# Side-chain requirements for a minibinder against a TerB family protein

The target is a TerB family tellurite resistance protein from Flammeovirga. Its binding site is largely helical, with nonpolar side chains bordered by charged ones.

Target sequence: MLFEKNEKKAVVKVVNDMMLSDGVIDVQEVVYLSLLKKKFKFDDKFIEESKKLTTSDSVSILKGMPDQKKEWVMKILFEMANVDNDFDANEKILLENIRVLIDYKG

Starting minibinder, 72 residues in three helices: MSSSSAGSAAGRRARVRRAMKSPEFQREFRKLERRYFKLADKVEDDPEAFALILRQAGKSALVLRRILRRLQ

Structure prediction before any mutation:
Amino acid sequence: MLFEKNEKKAVVKVVNDMMLSDGVIDVQEVVYLSLLKKKFKFDDKFIEESKKLTTSDSVSILKGMPDQKKEWVMKILFEMANVDNDFDANEKILLENIRVLIDYKG
Amino acid sequence: MSSSSAGSAAGRRARVRRAMKSPEFQREFRKLERRYFKLADKVEDDPEAFALILRQAGKSALVLRRILRRLQ
């Protein structure tokens, strides 16, 4: 499954925003971004460019994707939120909001 | 004017970044990368398999967390 460049930026933006929601960088978050860098074949400059997207821009891009890509995004966000089997209520709400906003029904 | 940057989110991030440059951290991080990046390449379009790799890598990163605590 090949993501378009703008789709990759939207994914990186959403992942980065979710990781910063508690205001602290954790080592698991660094590891997850490193795996995404390898999967999507981007560098740190691409991450900085992705952060310049607004939330609205990112949601619009993700909403336009086929369901297979949306499913992939939702699964990785779930695993990032549930890393220690400690699924925070705020993260559950954020994931549900993302799912609704990008029009993914599951 | 020097303030208590050690107690702020920015100060904590700076300390974490310095500790992550240590030879011990870098050595262990590269082992984790080699193990999981090869697996991630093999699972192509399987979102469930990639999610499992993320889970395993996150658990393995606990070793890195212990190293960071000791170096701070």

The site's nonpolar surface includes target Val27, Val30, Val31, Tyr32, Leu35, Leu36, Trp72 and Ile76. Around it lie the target's basic Lys38, Lys39 and Lys75 and its acidic Asp26, Glu71, Glu79 and Asp84.

All structures and changes in binding described here come from computation, not experiment. Each mutant is built from and compared with the best design so far, called the template. Residues belong to the binder unless identified as the target's.

## 1. Phe37 to Tyr and Leu62 to Glu

In helix 2, Phe37 lies against target Ser34, Leu35 and Lys38, while Leu62 in helix 3 only grazes target Gln28. With tyrosine and glutamate in their places, computed binding is about the same, and the template stands.

Tyr37 keeps the packing and adds hydrogen bonds to the side chain and backbone of target Ser34, while Glu62 finds no lasting partner. The new bonds may do little more than replace bonds to water.

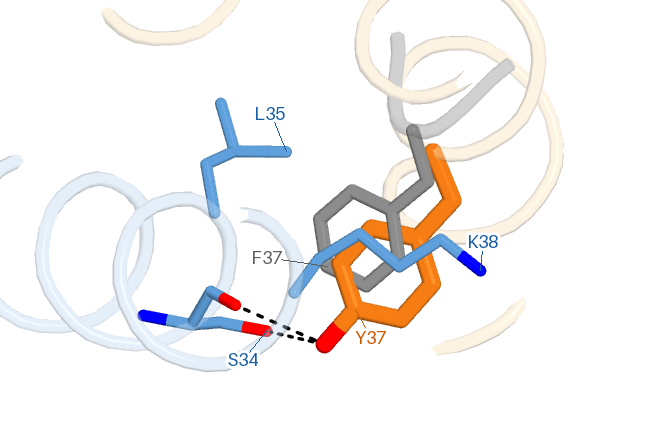
Phe37 to Tyr, with the old side chain in gray, the new one in orange, and target Ser34, Leu35 and Lys38 in blue. Only one of the repeated predictions is pictured each time, with dashes for its possible hydrogen bonds; the text counts only contacts that most of the models share.

## 2. Leu54 to Asp and Arg65 to Met

Both positions are in helix 3. Leu54 nestles among target Tyr32, Leu35 and Ile76, and Arg65 forms a salt bridge with target Asp26 and a hydrogen bond to target Gln28. The mutant is predicted to bind far worse and is dropped.

It cannot be placed reliably on the target, so its contacts are unknown. Putting a charge among nonpolar groups and removing a salt bridge could each be costly.

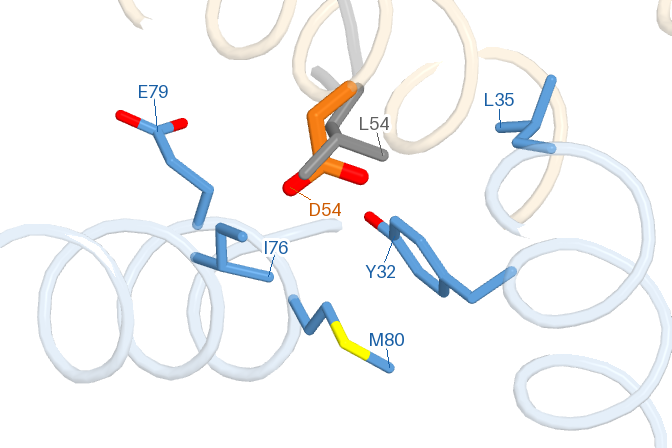
Leu54 to Asp, with target Tyr32, Leu35, Ile76, Glu79 and Met80.

## 3. Glu33 to Lys and Phe37 to Tyr

Glu33 brushes target Ser34, one helical turn from where Phe37 meets target Ser34, Leu35 and Lys38. Predicted affinity holds roughly level after these edits, and neither is kept.

Lys33 remains marginal, Tyr37 again hydrogen-bonds to target Ser34, and Asp41 gains a salt bridge with target Lys38. Extra polar contacts along this edge seem to be worth little.

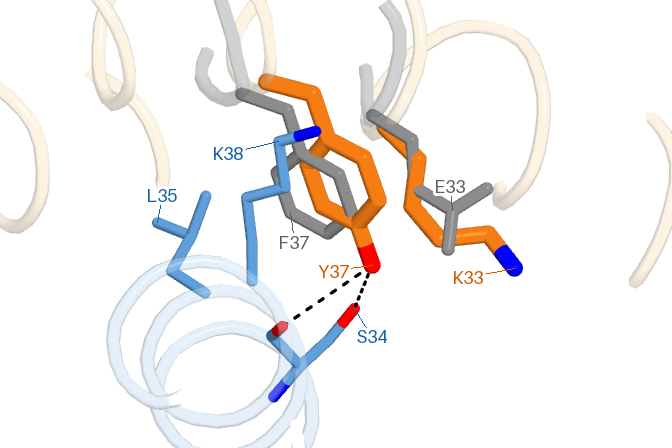
Phe37 to Tyr and Glu33 to Lys beside target Ser34, Leu35 and Lys38.

## 4. Phe37 to Met and Asp41 to Ala

These edits remove the ring that covers target Ser34, Leu35 and Lys38, and an aspartate that hardly reaches that lysine. By the model, the mutant is about as likely to bind as the template, which is retained.

Met37 contacts only target Lys38, but Tyr36 now rests on target Leu35 and Glu33 hydrogen-bonds to target Ser34. These neighbors may compensate for the missing ring.

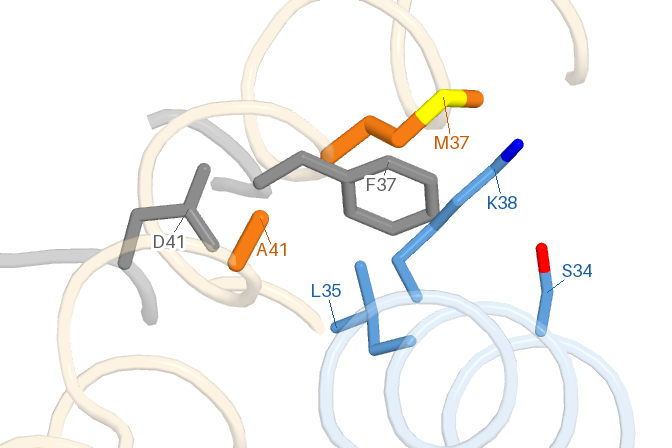
Phe37 to Met and Asp41 to Ala, with target Ser34, Leu35 and Lys38.

## 5. Asp41 to Glu and Ala49 to Gly

Asp41 in helix 2 makes only glancing contact with target Lys38, and Ala49 in helix 3 has no consistent partner on the target. Computed binding goes up, and this mutant becomes the template.

Glu41, longer by one methylene group, lies against target Lys38, and Phe29 gains contact with target Val30. Gly49 stays out of the interface. The added reach is a plausible cause, although an indirect effect of the glycine cannot be excluded.

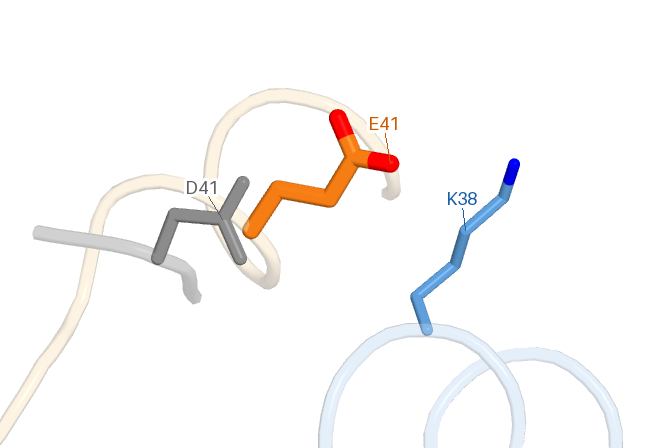
Asp41 to Glu next to target Lys38.

## 6. Phe37 to Tyr and Ala61 to Leu

Phe37 still covers target Ser34, Leu35 and Lys38, and Ala61 in helix 3 touches target Val31. Enlarging both leaves predicted affinity essentially unchanged, so the template stays.

Tyr37 once more bonds to target Ser34, while Leu61 spreads over target Val27, Gln28, Tyr32 and Val83. The contacts do not explain why this broader packing brings no gain.

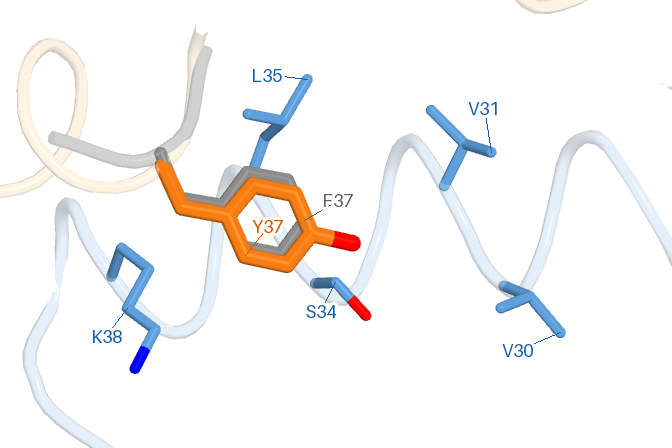
Phe37 to Tyr, with target Val30, Val31, Ser34, Leu35 and Lys38.

## 7. Glu48 to Lys and Phe50 to Tyr

Early in helix 3, Glu48 forms a salt bridge with target Lys75, and Phe50 sits among target Leu35, Leu36, Lys39, Trp72 and Ile76. Together the edits are predicted to diminish binding, and they are discarded.

The modelled complex is too uncertain to give contacts. Lys48 may repel target Lys75, and the tyrosine hydroxyl may fit poorly in a mostly nonpolar pocket.

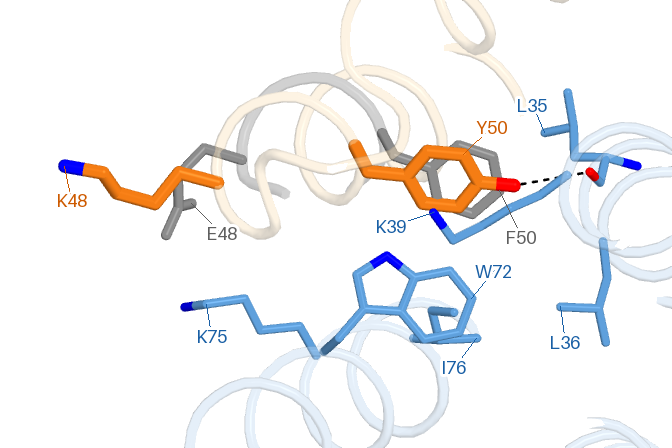
Phe50 to Tyr and Glu48 to Lys, with target Leu35, Leu36, Lys39, Trp72, Lys75 and Ile76.

## 8. Phe37 to Glu and Arg65 to Ser

In the template, Phe37 rests on target Ser34, Leu35 and Lys38, while Arg65 pairs with target Asp26 and Asp84 and hydrogen-bonds to target Gln28. Predicted affinity falls steeply, and the template is kept.

No dependable arrangement emerges. Serine cannot replace the arginine's salt bridges, and glutamate probably suits target Leu35 poorly. Both mutants lacking Arg65 fare badly, but neither isolates its role.

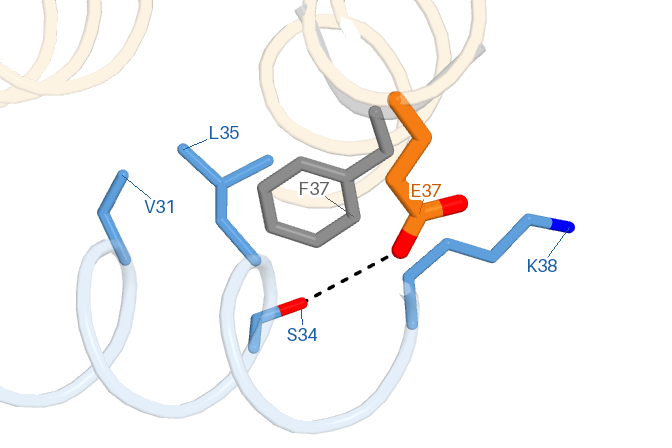
Phe37 to Glu near target Val31, Ser34, Leu35 and Lys38.

## 9. Phe25 to Asn and Pro47 to Glu

Phe25 in helix 2 leans on target Val27, and Pro47 at the start of helix 3 lies against target Trp72. The model finds this mutant much less likely to bind, and it is set aside.

Its position on the target is unresolved. Both edits replace nonpolar contacts with polar groups, and losing proline may also loosen the start of the helix.

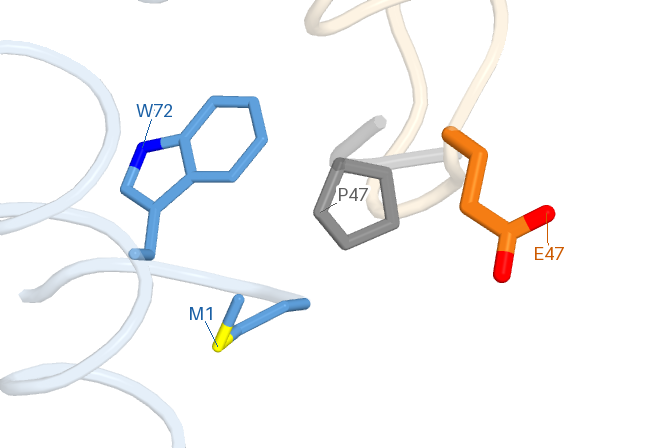
Pro47 to Glu, overlaid on the template's pose, with target Met1 and Trp72.

## 10. Ala40 to Leu and Leu68 to Ala

Ala40 in helix 2 scarcely reaches target Leu35, and Leu68 in helix 3 only skims target Val27. The pair is predicted to boost binding greatly, and both edits enter the template.

Leu40 presses against target Leu35 and Lys38, while Ala68 stays peripheral. Phe50 trades target Leu35 for target Phe40, and Glu41 loses its packing against target Lys38. Leucine probably fills space that alanine leaves empty, though the edits are not tested separately.

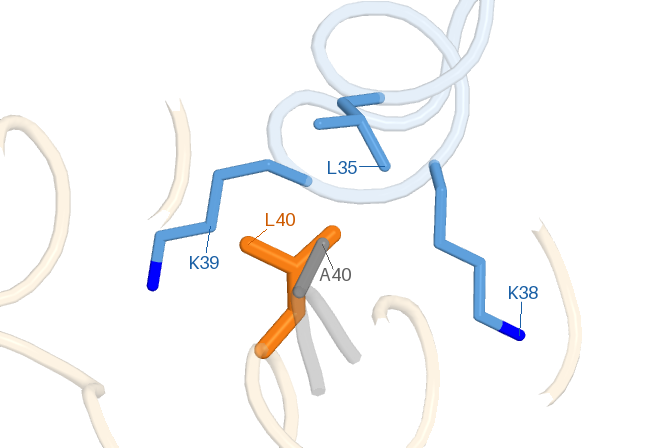
Ala40 to Leu, with target Leu35, Lys38 and Lys39.

## 11. Ala9 to Thr and Pro47 to Gln

Ala9 in helix 1 touches target Gly23, and Pro47 contacts target Trp72 and Lys75. Computed binding hardly moves, and the template is unchanged.

Thr9 has only a faint contact with target Gly23, whereas Gln47 lies along target Glu71, Trp72 and Lys75. Proline thus appears dispensable here, at least when a neutral replacement preserves the packing.

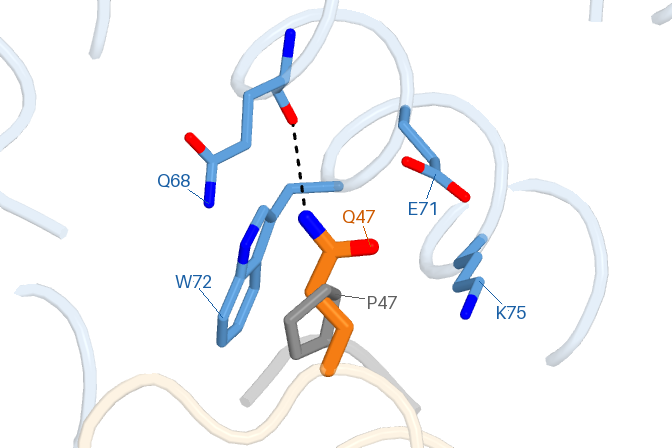
Pro47 to Gln beside target Gln68, Glu71, Trp72 and Lys75.

## 12. Glu33 to Phe and Leu54 to Gln

Glu33 hydrogen-bonds to target Ser34 in this template, and Leu54 fits among target Tyr32, Leu35, Ile76 and Glu79. Computed binding goes down sharply, so neither edit is carried forward.

Phe33 lies on target Val31 and Ser34 without the hydrogen bond. Gln54 bonds to the backbone of target Ile76 but loses target Leu35, as does Phe37. As with aspartate earlier, a polar residue at 54 probably disrupts the nonpolar center, although Phe33 may share the blame.

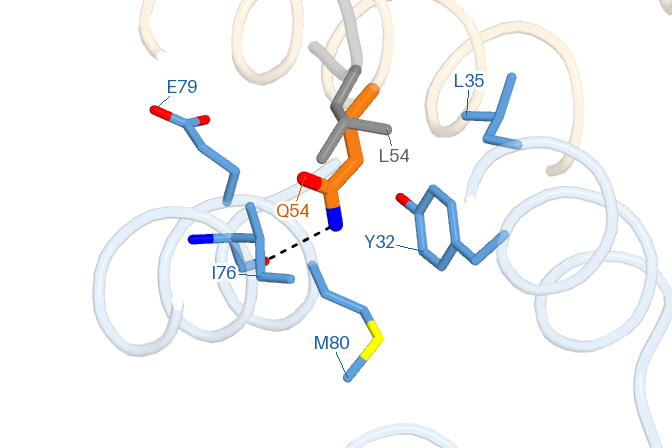
Leu54 to Gln among target Tyr32, Leu35, Ile76, Glu79 and Met80.

## 13. Asp46 to Phe and Ala61 to Gln

Asp46, in the loop before helix 3, lightly touches target Trp72, and Ala61 sits against target Gln28 and Val31. This mutant is predicted to bind much worse and is not retained.

Phe46 makes no persistent contact, and Gln61 bonds to the backbone of target Gln28. Pro47 and Glu48 lose their packing against target Lys75, and Phe50 loses target Phe40. Aspartate often caps the start of a helix, so its removal may unsettle this segment, but an effect of Gln61 is also possible.

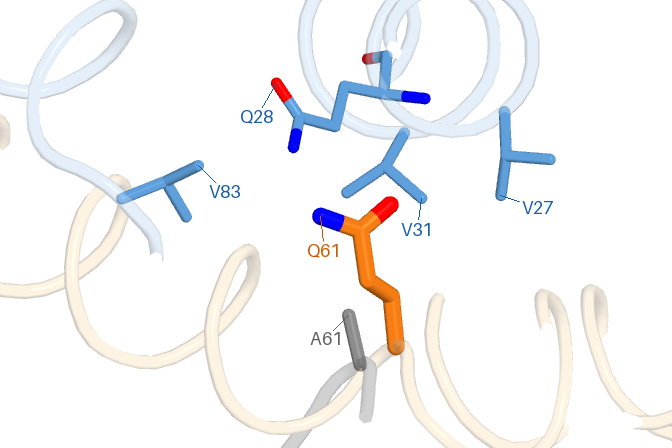
Ala61 to Gln, with target Val27, Gln28, Val31 and Val83.

## 14. Arg13 to Lys and Leu40 to Glu

Arg13 in helix 1 rests on target Ile25, and Leu40 covers target Leu35 and Lys38. Predicted affinity falls a long way, leaving the template in place.

Lys13 shifts to target Asp26. Glu40 gains a salt bridge with target Lys39, but neither it nor Phe37 now packs against target Leu35 or Lys38. The ion pair seems a poor exchange for that nonpolar cover, though Lys13 may contribute.

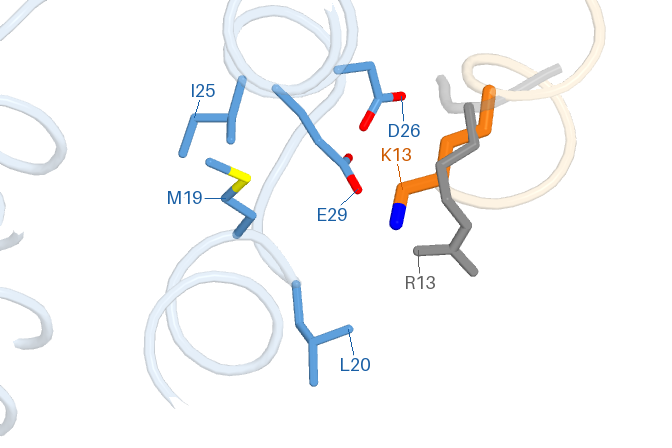
Arg13 to Lys near target Met19, Leu20, Ile25, Asp26 and Glu29.

## 15. Arg55 to His and Leu64 to Asp

In helix 3, Arg55 forms a salt bridge with target Glu79, and Leu64 meets target Val27. By the model, the mutant is less likely to bind, and it is dropped.

His55 holds target Glu79 through a hydrogen bond in place of the salt bridge, and Asp64 disengages from the target. Either the lost charge pairing or the lost nonpolar contact could account for the decline.

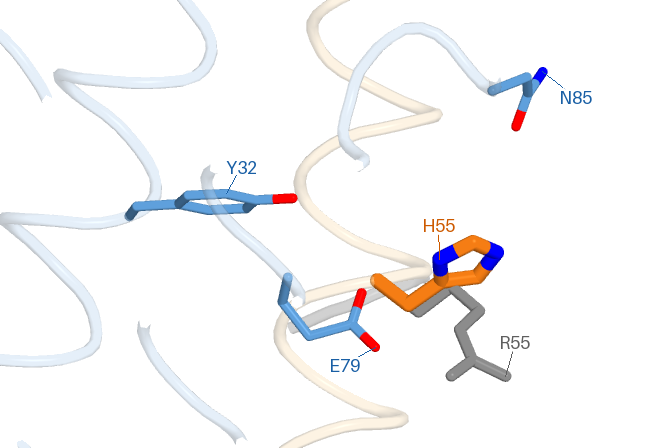
Arg55 to His, with target Tyr32, Glu79 and Asn85.

## 16. Ser60 to Ala and Leu62 to Lys

Ser60 in helix 3 has no regular contact with the target, while Leu62 lies against target Asp84. Predicted affinity rises, and the mutant becomes the template.

Ala60 remains outside the interface, Lys62 just brushes target Asp84, and Pro47 gains target Glu71. These contacts explain little. Alanine may stabilize the helix, and lysine may suit the acidic surroundings better than leucine does.

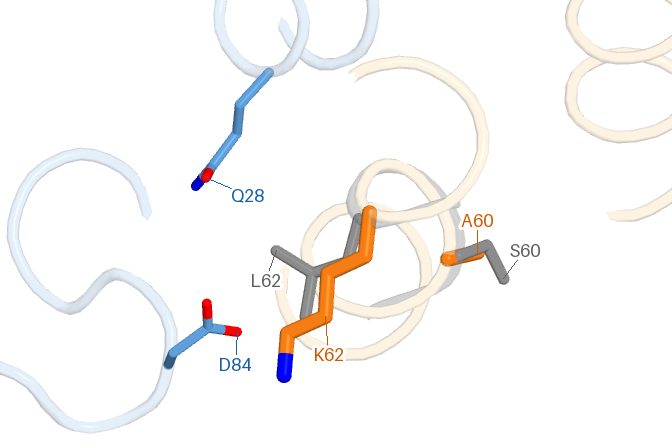
Leu62 to Lys and Ser60 to Ala, with target Gln28 and Asp84.

## What the target wants from a binder

Mutant 16 is the best design overall. It has a confidently modelled interface and is predicted to bind far better than the start. It carries Ala40 to Leu, Asp41 to Glu, Ala49 to Gly, Ser60 to Ala, Leu62 to Lys and Leu68 to Ala.

Final sequence: MSSSSAGSAAGRRARVRRAMKSPEFQREFRKLERRYFKLLEKVEDDPEGFALILRQAGKAAKVLRRIARRLQ

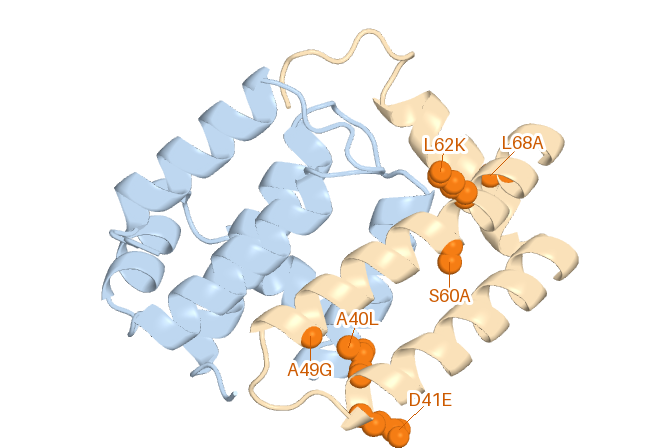
The final complex, with the target in pale blue, the binder in pale orange and side chains that differ from the start as orange spheres.

Because the edits come in pairs, preferences at single positions are inferences. The predictions favor a nonpolar center, with leucine at 40 against target Leu35 and Lys38, leucine at 54 among target Tyr32, Leu35 and Ile76, and phenylalanine at 50 beside target Leu36, Phe40 and Trp72. Phe25 and Leu64 extend this cover to target Val27. Around the center, they favor complementary charges: Glu48 with target Lys75, Arg55 with target Glu79, and Arg65 with target Asp26.

The model tolerates tyrosine or methionine at 37, glutamine at 47, leucine at 61 and alanine at 68. It disfavors designs that put polar or acidic residues at 25, 40, 54 or 64, add a hydroxyl at 50, place glutamate at 37 or 47, or give up Asp46 or the flanking salt bridges. Overall, the predictions favor filling nonpolar space while preserving those charge pairs over simply adding hydrogen bonds.